Designing a minibinder against a Serratia ANR family transcriptional regulator

The helical face of this Serratia ANR family transcriptional regulator poses a mixed chemical problem. Tryptophan, leucines and alanines offer nonpolar surface to cover, but they sit among arginines, glutamates and histidines, which are costly to take out of water without a polar partner.

Target sequence: MWKRAGEEKNDGGHWPELHVMSTPGERLRATLQQAAALERAGCFDDAANYWLAGLELARHGNEQHWCEVRALLCQKRSAEPRR

Starting minibinder, 94 residues: SIEEIPISEFKKYMKPYIKFIDEVLEIDGVPRLGDPSMEMIKAARRGNDILGVYYSKSTKKYILIDLQFDGEVYFLLEGLFFKSAEEIAEYLAE

Backbone model:
């Protein structure tokens, strides 16, 4: 009853560096980061959509409110005439 | 972990976002950050974020401002309203 262990082998030497599944909180923050980056880039339609995605991911009412307000402001900015 | 930092340090990085934050505060009926009734009571660092807490004496609301570092600059990630400092502490403990 002490035998080992079906342990196997890796080839060793190569690990995917980005295989980690994110937690819900990490997914929310990543979504908000992207929304803010798009907003800074002037991509207001895309930014608004990311803020709305954050609204769906948020667990707290105050986070939901923040996402709602920022999406609204982005939608207003995307509707404004520009040069 | 969360480590307290000088309020003046946080305000330096918040400065580019004051106008935007004031716009959000106006939507929610809260005075501007420069209003005498508004007081920043604490600032802290959490990982790649720096956090500032304002208190509105007139509305009795707390505002948690989260600035996140993206590798080059701090940018405004969130501005959240709370009813008490205890709610902020609970939020940050998650």
């Amino acid at each position: 009853m002490w035998k080992r262990a079906g342990e196997e082998k890796n080839d060793g030497g190569h690990w995917p560096e980005l295989h980690v599944m994110s937690t819900p909180g990490e997914r929310l923050r990543a979504t908000l980061q992207q929304a803010a980056a798009l907003e800074r880039a002037g991509c207001f339609d895309d930014a608004a959509n990311y803020w709305l995605a954050g609204l769906e991911l948020a667990r707290h009412g105050n986070e939901q409110h923040w996402c709602e307000v920022r999406a609204l402001l982005c939608q207003k900015r995307s509707a404004e005439p520009r040069r | 972990s969360i480590e307290e930092i000088p309020i003046s340090e946080f305000k330096k990085y918040m400065k580019p976002y004051i106008k935007f934050i004031d716009e959000v505060l106006e939507i929610d009926g809260v005075p501007r950050l420069g209003d005498p009734s508004m007081e920043m009571i604490k600032a802290a660092r959490r990982g790649n974020d720096i956090l500032g807490v304002y208190y509105s004496k007139s509305t009795k609301k707390y505002i948690l401002i989260d600035l996140q570092f993206d590798g080059e600059v701090y940018f405004l990630l969130e501005g959240l309203f709370f009813k008490s400092a205890e709610e902020i502490a609970e939020y940050l403990a998650e």

All structures and outcomes here were computed rather than measured, with each effect judged by comparing the predicted interfaces of two designs.

In the starting model, the binder's fourth strand ran along target Leu32, Gln33, Asn62 and Trp66, while its first helix lay against target His65, Trp66 and Val69. Binder aspartates paired with target Arg29 and Arg40. Each design below was made from, and compared with, the best one so far, called the incumbent.

1. Y91E replaced a tyrosine in the binder's second helix that rested against target His60 and Glu63 and hydrogen-bonded to the latter. Computed binding went down sharply. The variant could not be placed reliably on the target, so its contacts were unknown. A likely explanation is that glutamate gave up both the ring and the hydrogen bond donor while bringing a negative charge next to Glu63.

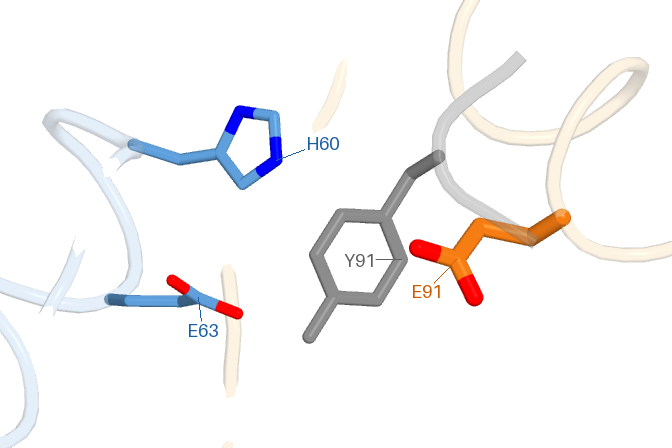
Y91E overlaid on the earlier pose, with the old side chain in gray, the new one in orange, and target His60 and Glu63 in blue. Only one of the repeated predictions is pictured each time, with dashes for its possible hydrogen bonds; some don't hold up in repeat predictions, and the text doesn't count them.

2. E94Q neutralized the side chain of the binder's last residue, which hydrogen-bonded to target His60. The design underperformed in silico. Gln94 still made that bond, so the contacts did not explain the loss, although a charged carboxylate may be the better partner for this part of the target.

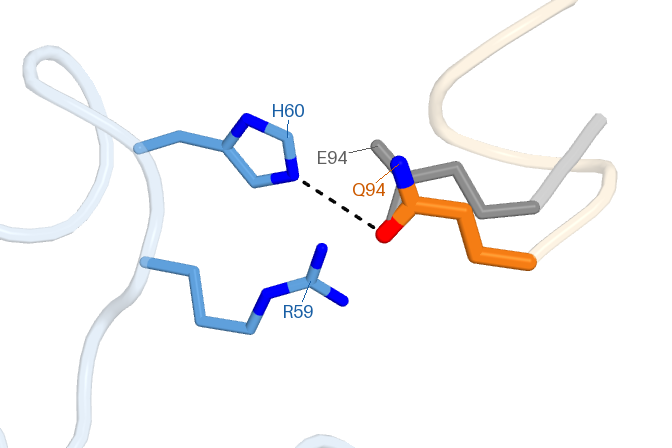
E94Q beside target Arg59 and His60.

3. L77M altered a fourth-strand leucine that lay against target Leu32 and Gln33 and made a backbone hydrogen bond to Trp66. The modelled interaction got much weaker. Methionine kept all the same partners, leaving no obvious cause. Possibly the branched leucine filled this space more snugly than a longer, more flexible chain could.

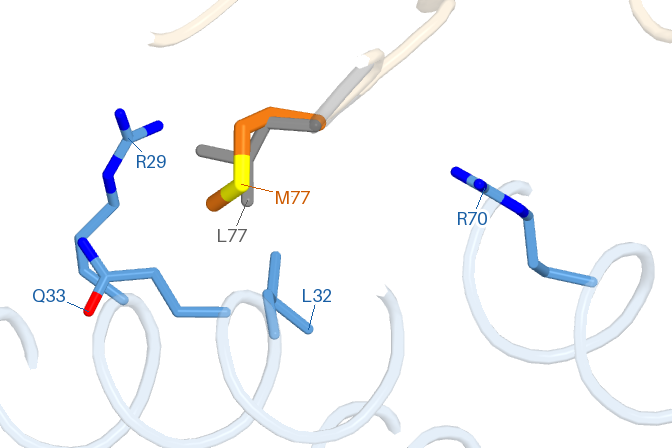
L77M among target Arg29, Leu32, Gln33 and Arg70.

4. F20L removed a ring from the binder's first helix that touched target Trp66, Arg70 and Leu73. The change was predicted to stabilize the complex, and this design became the incumbent. Leu20 stayed against Arg70 and gained a backbone hydrogen bond to it, while binder Arg46 no longer sat close to the like charge of target Arg29. A small resettling of the binder may have mattered more than the lost aromatic packing.

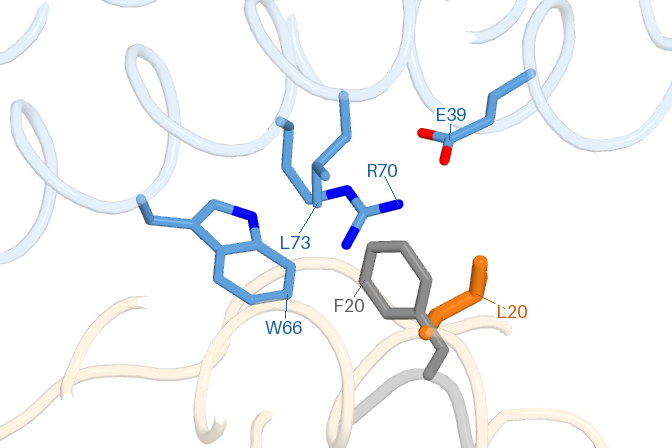
F20L with target Glu39, Trp66, Arg70 and Leu73.

5. L76G took the side chain off a fourth-strand residue that leaned on target Trp66. The calculation strongly disfavored it and gave no dependable arrangement of the complex. Glycine probably left part of the indole uncovered, and its flexibility may also have loosened the strand that carried much of the interface.

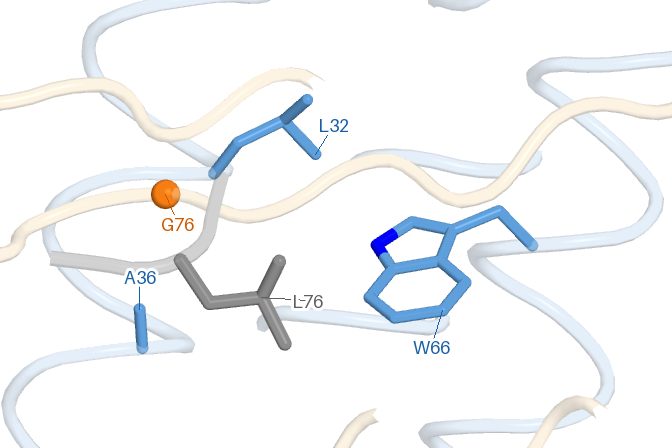
L76G overlaid on the earlier pose, near target Leu32, Ala36 and Trp66.

6. L80W put an indole further along the same strand, where leucine nestled among target Asn62, Glu63 and Trp66. Computed binding fell steeply. The binder shifted, and Trp80 kept only Glu63 as a partner. Binder Phe82 also left Asn62, and binder Tyr91 lost its packing with His60 and its hydrogen bond to Glu63. The space seemed too small for tryptophan.

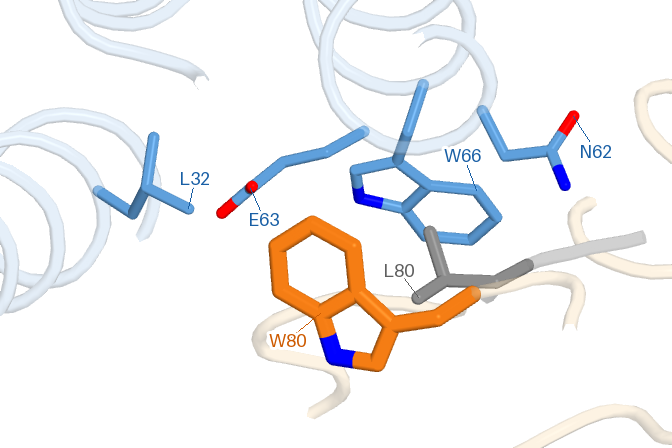
L80W with target Leu32, Asn62, Glu63 and Trp66.

7. F75Y added a hydroxyl to a fourth-strand ring lying across target Gln33, Ala36 and Arg40. The modelled interaction was essentially unchanged, so the incumbent stayed. Tyr75 kept Ala36 and Arg40 but lost Gln33, and binder Leu76 picked up a backbone hydrogen bond to target Arg70. The hydroxyl found no evident partner, and the small differences may have cancelled.

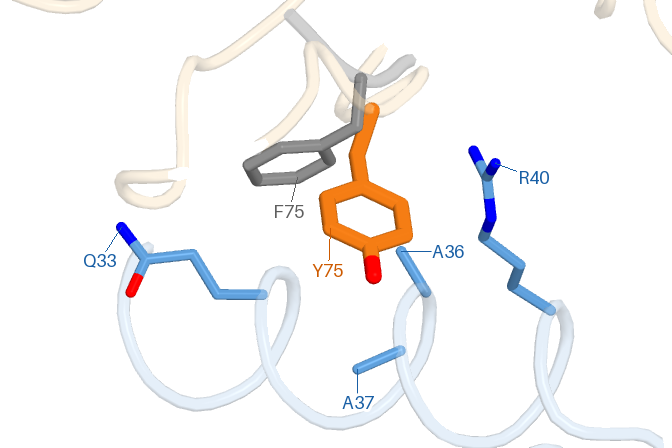
F75Y against target Gln33, Ala36, Ala37 and Arg40.

8. D49A removed a carboxylate on the binder's third-party-free acidic patch in the second strand, where it formed a salt bridge with target Arg29. This was predicted to destabilize the complex severely, and no trustworthy binding mode emerged. Binder Asp66, which also paired with Arg29, was apparently not enough alone. A guanidinium group can engage several acceptors, and that arrangement may have anchored this end of the sheet.

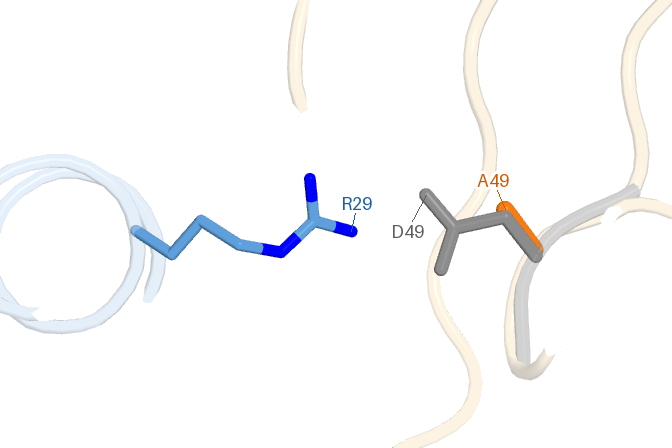
D49A overlaid on the earlier pose, beside target Arg29.

9. F82S exchanged a fourth-strand phenylalanine, which rested on target Asn62, for a small polar residue. The design underperformed badly in silico, and its position on the target was uncertain. Serine could hardly cover the same surface as a ring, and the phenylalanine may also have supported the binder's own fold.

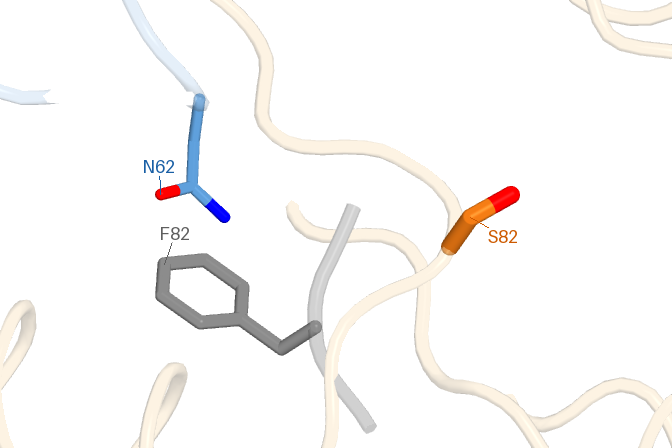
F82S overlaid on the earlier pose, beside target Asn62.

10. L80N swapped the leucine touching target Asn62, Glu63 and Trp66 for an amide of similar size. The modelled interaction became far weaker. Asn80 only grazed those residues, and binder Arg46 again approached target Arg29. Together with L80W, this suggested that the position needed both moderate size and nonpolar character, despite its polar neighbors.

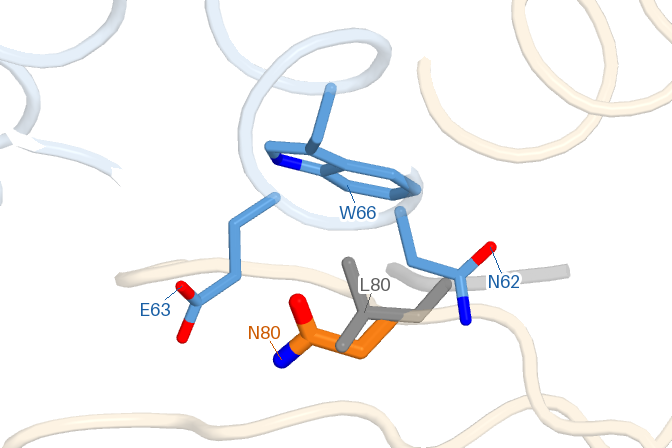
L80N among target Asn62, Glu63 and Trp66.

11. I21M changed a first-helix residue that had no consistent contact with the target. Computed binding went up, and the change joined F20L in the incumbent. Met21 reached target Trp66, and binder Leu76 gained a backbone hydrogen bond to target Arg70. The longer, unbranched chain probably spanned a gap that isoleucine could not, and methionine's polarizable sulfur generally suits aromatic rings.

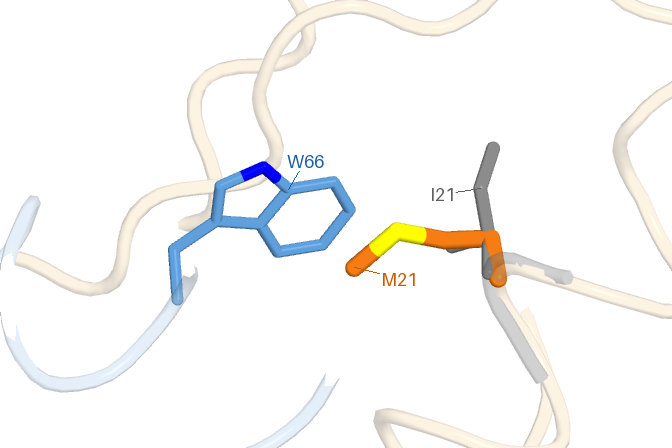
I21M beside target Trp66.

12. V73Y placed a ring in a binder loop where valine made no lasting target contact. The calculation had no real preference, and the change was not kept. Tyr73 lay against target Arg40, but binder Asp70 lost its salt bridge to that arginine, so one interaction seems to have been traded for another.

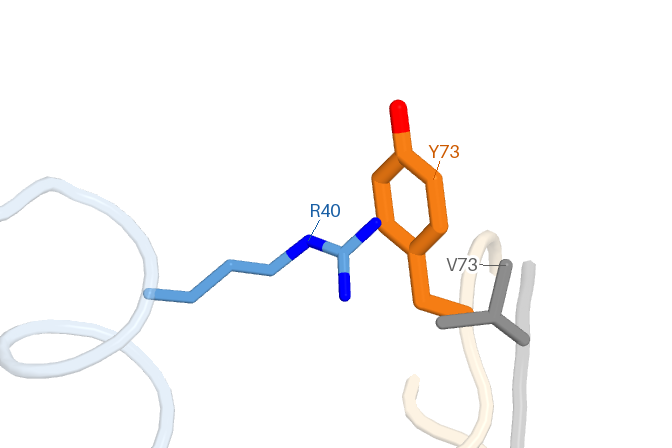
V73Y beside target Arg40.

13. F75L put an aliphatic side chain in place of the fourth-strand ring spanning target Gln33, Ala36 and Arg40. This design outperformed the incumbent in silico and replaced it. Leu75 settled on target Ala36 and Ala37, and binder Val73 now touched Arg40, although the salt bridge from binder Asp70 was lost. Alanines leave a shallow nonpolar patch on a helix, which leucine plausibly fitted better than phenylalanine or tyrosine.

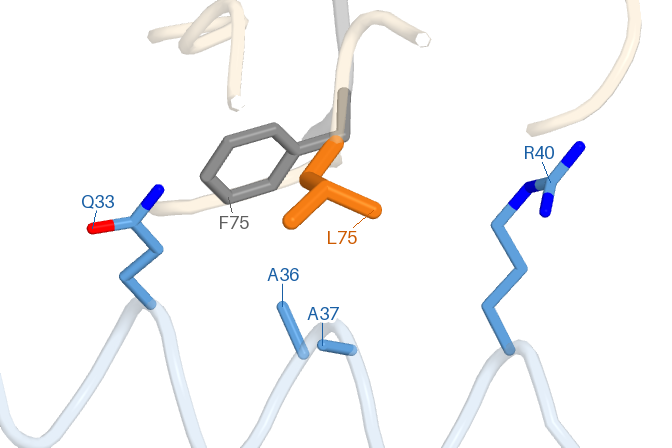
F75L against target Gln33, Ala36, Ala37 and Arg40.

14. L20W enlarged the first-helix leucine, which by now only brushed target Glu39 and Arg70. Computed binding held about level, and leucine was retained. Trp20 contacted target Glu39 and Arg40 and made a backbone hydrogen bond to Arg70, while binder Tyr17 hydrogen-bonded to Arg40. The cost of covering charged groups may have offset these additions. Tolerance of tryptophan also argued against smaller size alone explaining F20L.

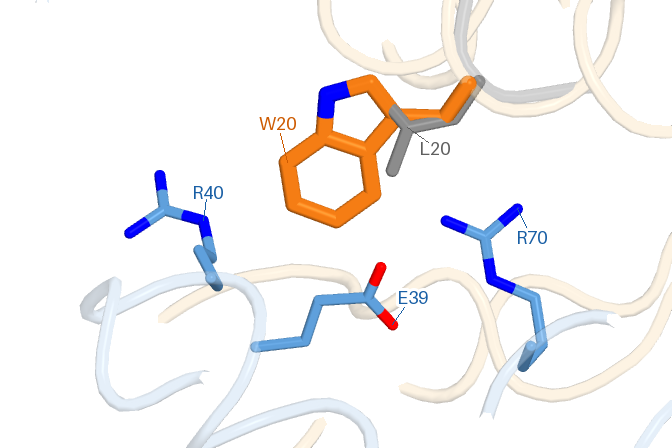
L20W with target Glu39, Arg40 and Arg70.

15. Q68V altered a third-strand glutamine that had hydrogen-bonded to target Gln33 at the start but now only skimmed it and Arg29. The change was heavily disfavored by the calculation. Val68 had no regular target partner, binder Ile27 lost contact with target Leu73, and binder Val73 came off Arg40. Glutamine may have helped set the binder's angle, though its own faint contacts did not account for so large an effect.

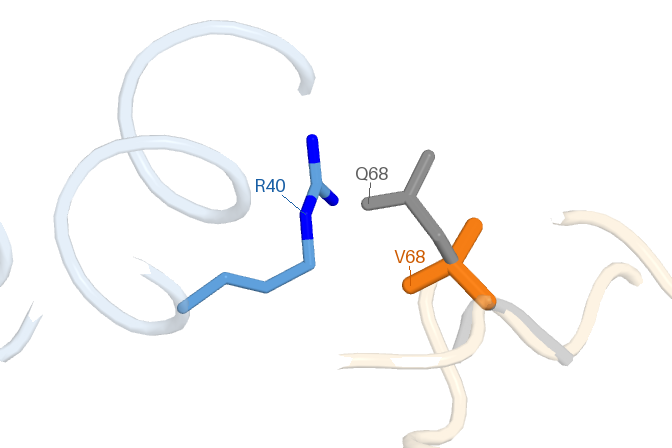
Q68V with target Arg40, the old binder overlaid on the new pose.

16. F82N put an amide in place of the fourth-strand ring on target Asn62. A large destabilization was predicted. Asn82 did not engage the target, binder Glu78 lost target Trp66, and binder Leu80 lost both Glu63 and Trp66. New contacts elsewhere, including a salt bridge from binder Glu23 to target Arg77, did not compensate. As with serine, the result suggested that the ring helped keep this stretch of strand seated.

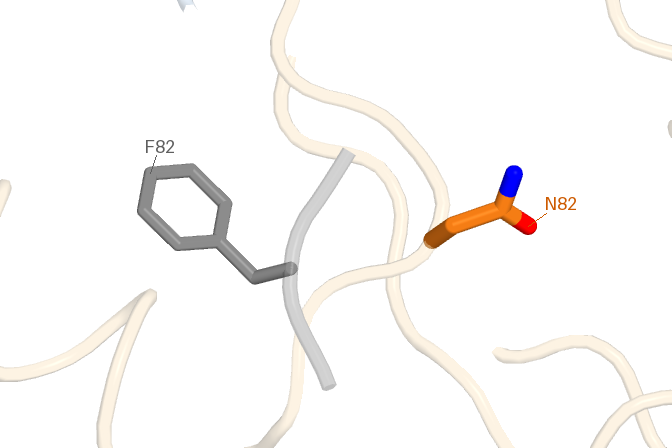
F82N, with the old binder overlaid on the new pose.

17. V73E introduced a negative charge at the loop valine that now touched target Arg40. The modelled interaction was about as strong as before, and the incumbent stood. Glu73 formed a salt bridge with Arg40, but such a pair competes with water and was perhaps worth no more than the packing it replaced.

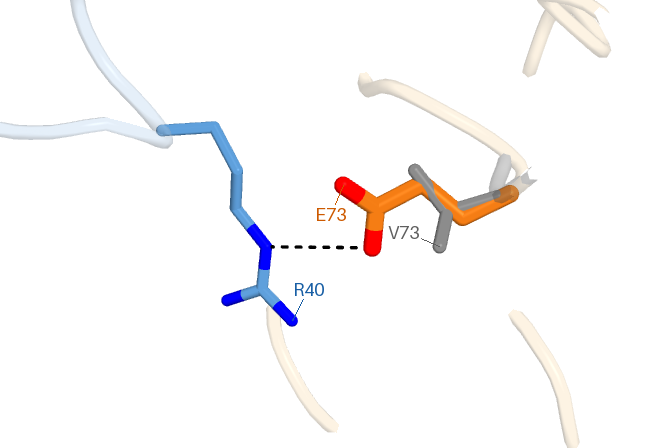
V73E beside target Arg40.

The best design overall was design 13, carrying F20L, I21M and F75L. It far outperformed the starting binder in silico, and its interface was predicted with confidence.

Final sequence: SIEEIPISEFKKYMKPYIKLMDEVLEIDGVPRLGDPSMEMIKAARRGNDILGVYYSKSTKKYILIDLQFDGEVYLLLEGLFFKSAEEIAEYLAE

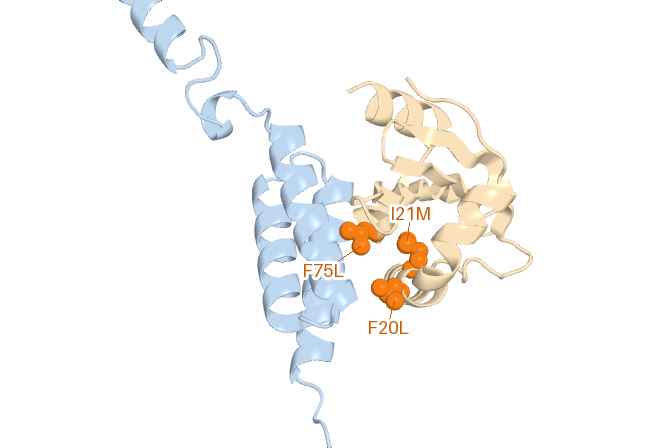
The final complex, with the target in pale blue, the binder in pale orange, and side chains that differ from the start as orange spheres.

For this target, the predictions favored a strand laid along the helices with closely fitted nonpolar side chains. Binder Leu75 covered target Ala36 and Ala37, Leu77 met target Leu32 and Gln33, Leu76 and Leu80 lay against target Trp66, and Phe82 covered target Asn62. In the binder's first helix, they favored methionine at 21, reaching Trp66, and leucine over phenylalanine at 20, where tryptophan was also tolerated.

Around that core, the preferred polar residues were binder Asp49 opposite target Arg29, Tyr91 against target His60 and Glu63, Glu94 near His60, and glutamine at binder position 68. Binder position 73 accepted nonpolar, aromatic or acidic side chains with little computed effect. The predictions argued against an acid at 91, removing the charge at 49 or 94, glycine at 76, methionine at 77, valine at 68, a very bulky or polar residue at 80, and small polar replacements for the ring at 82.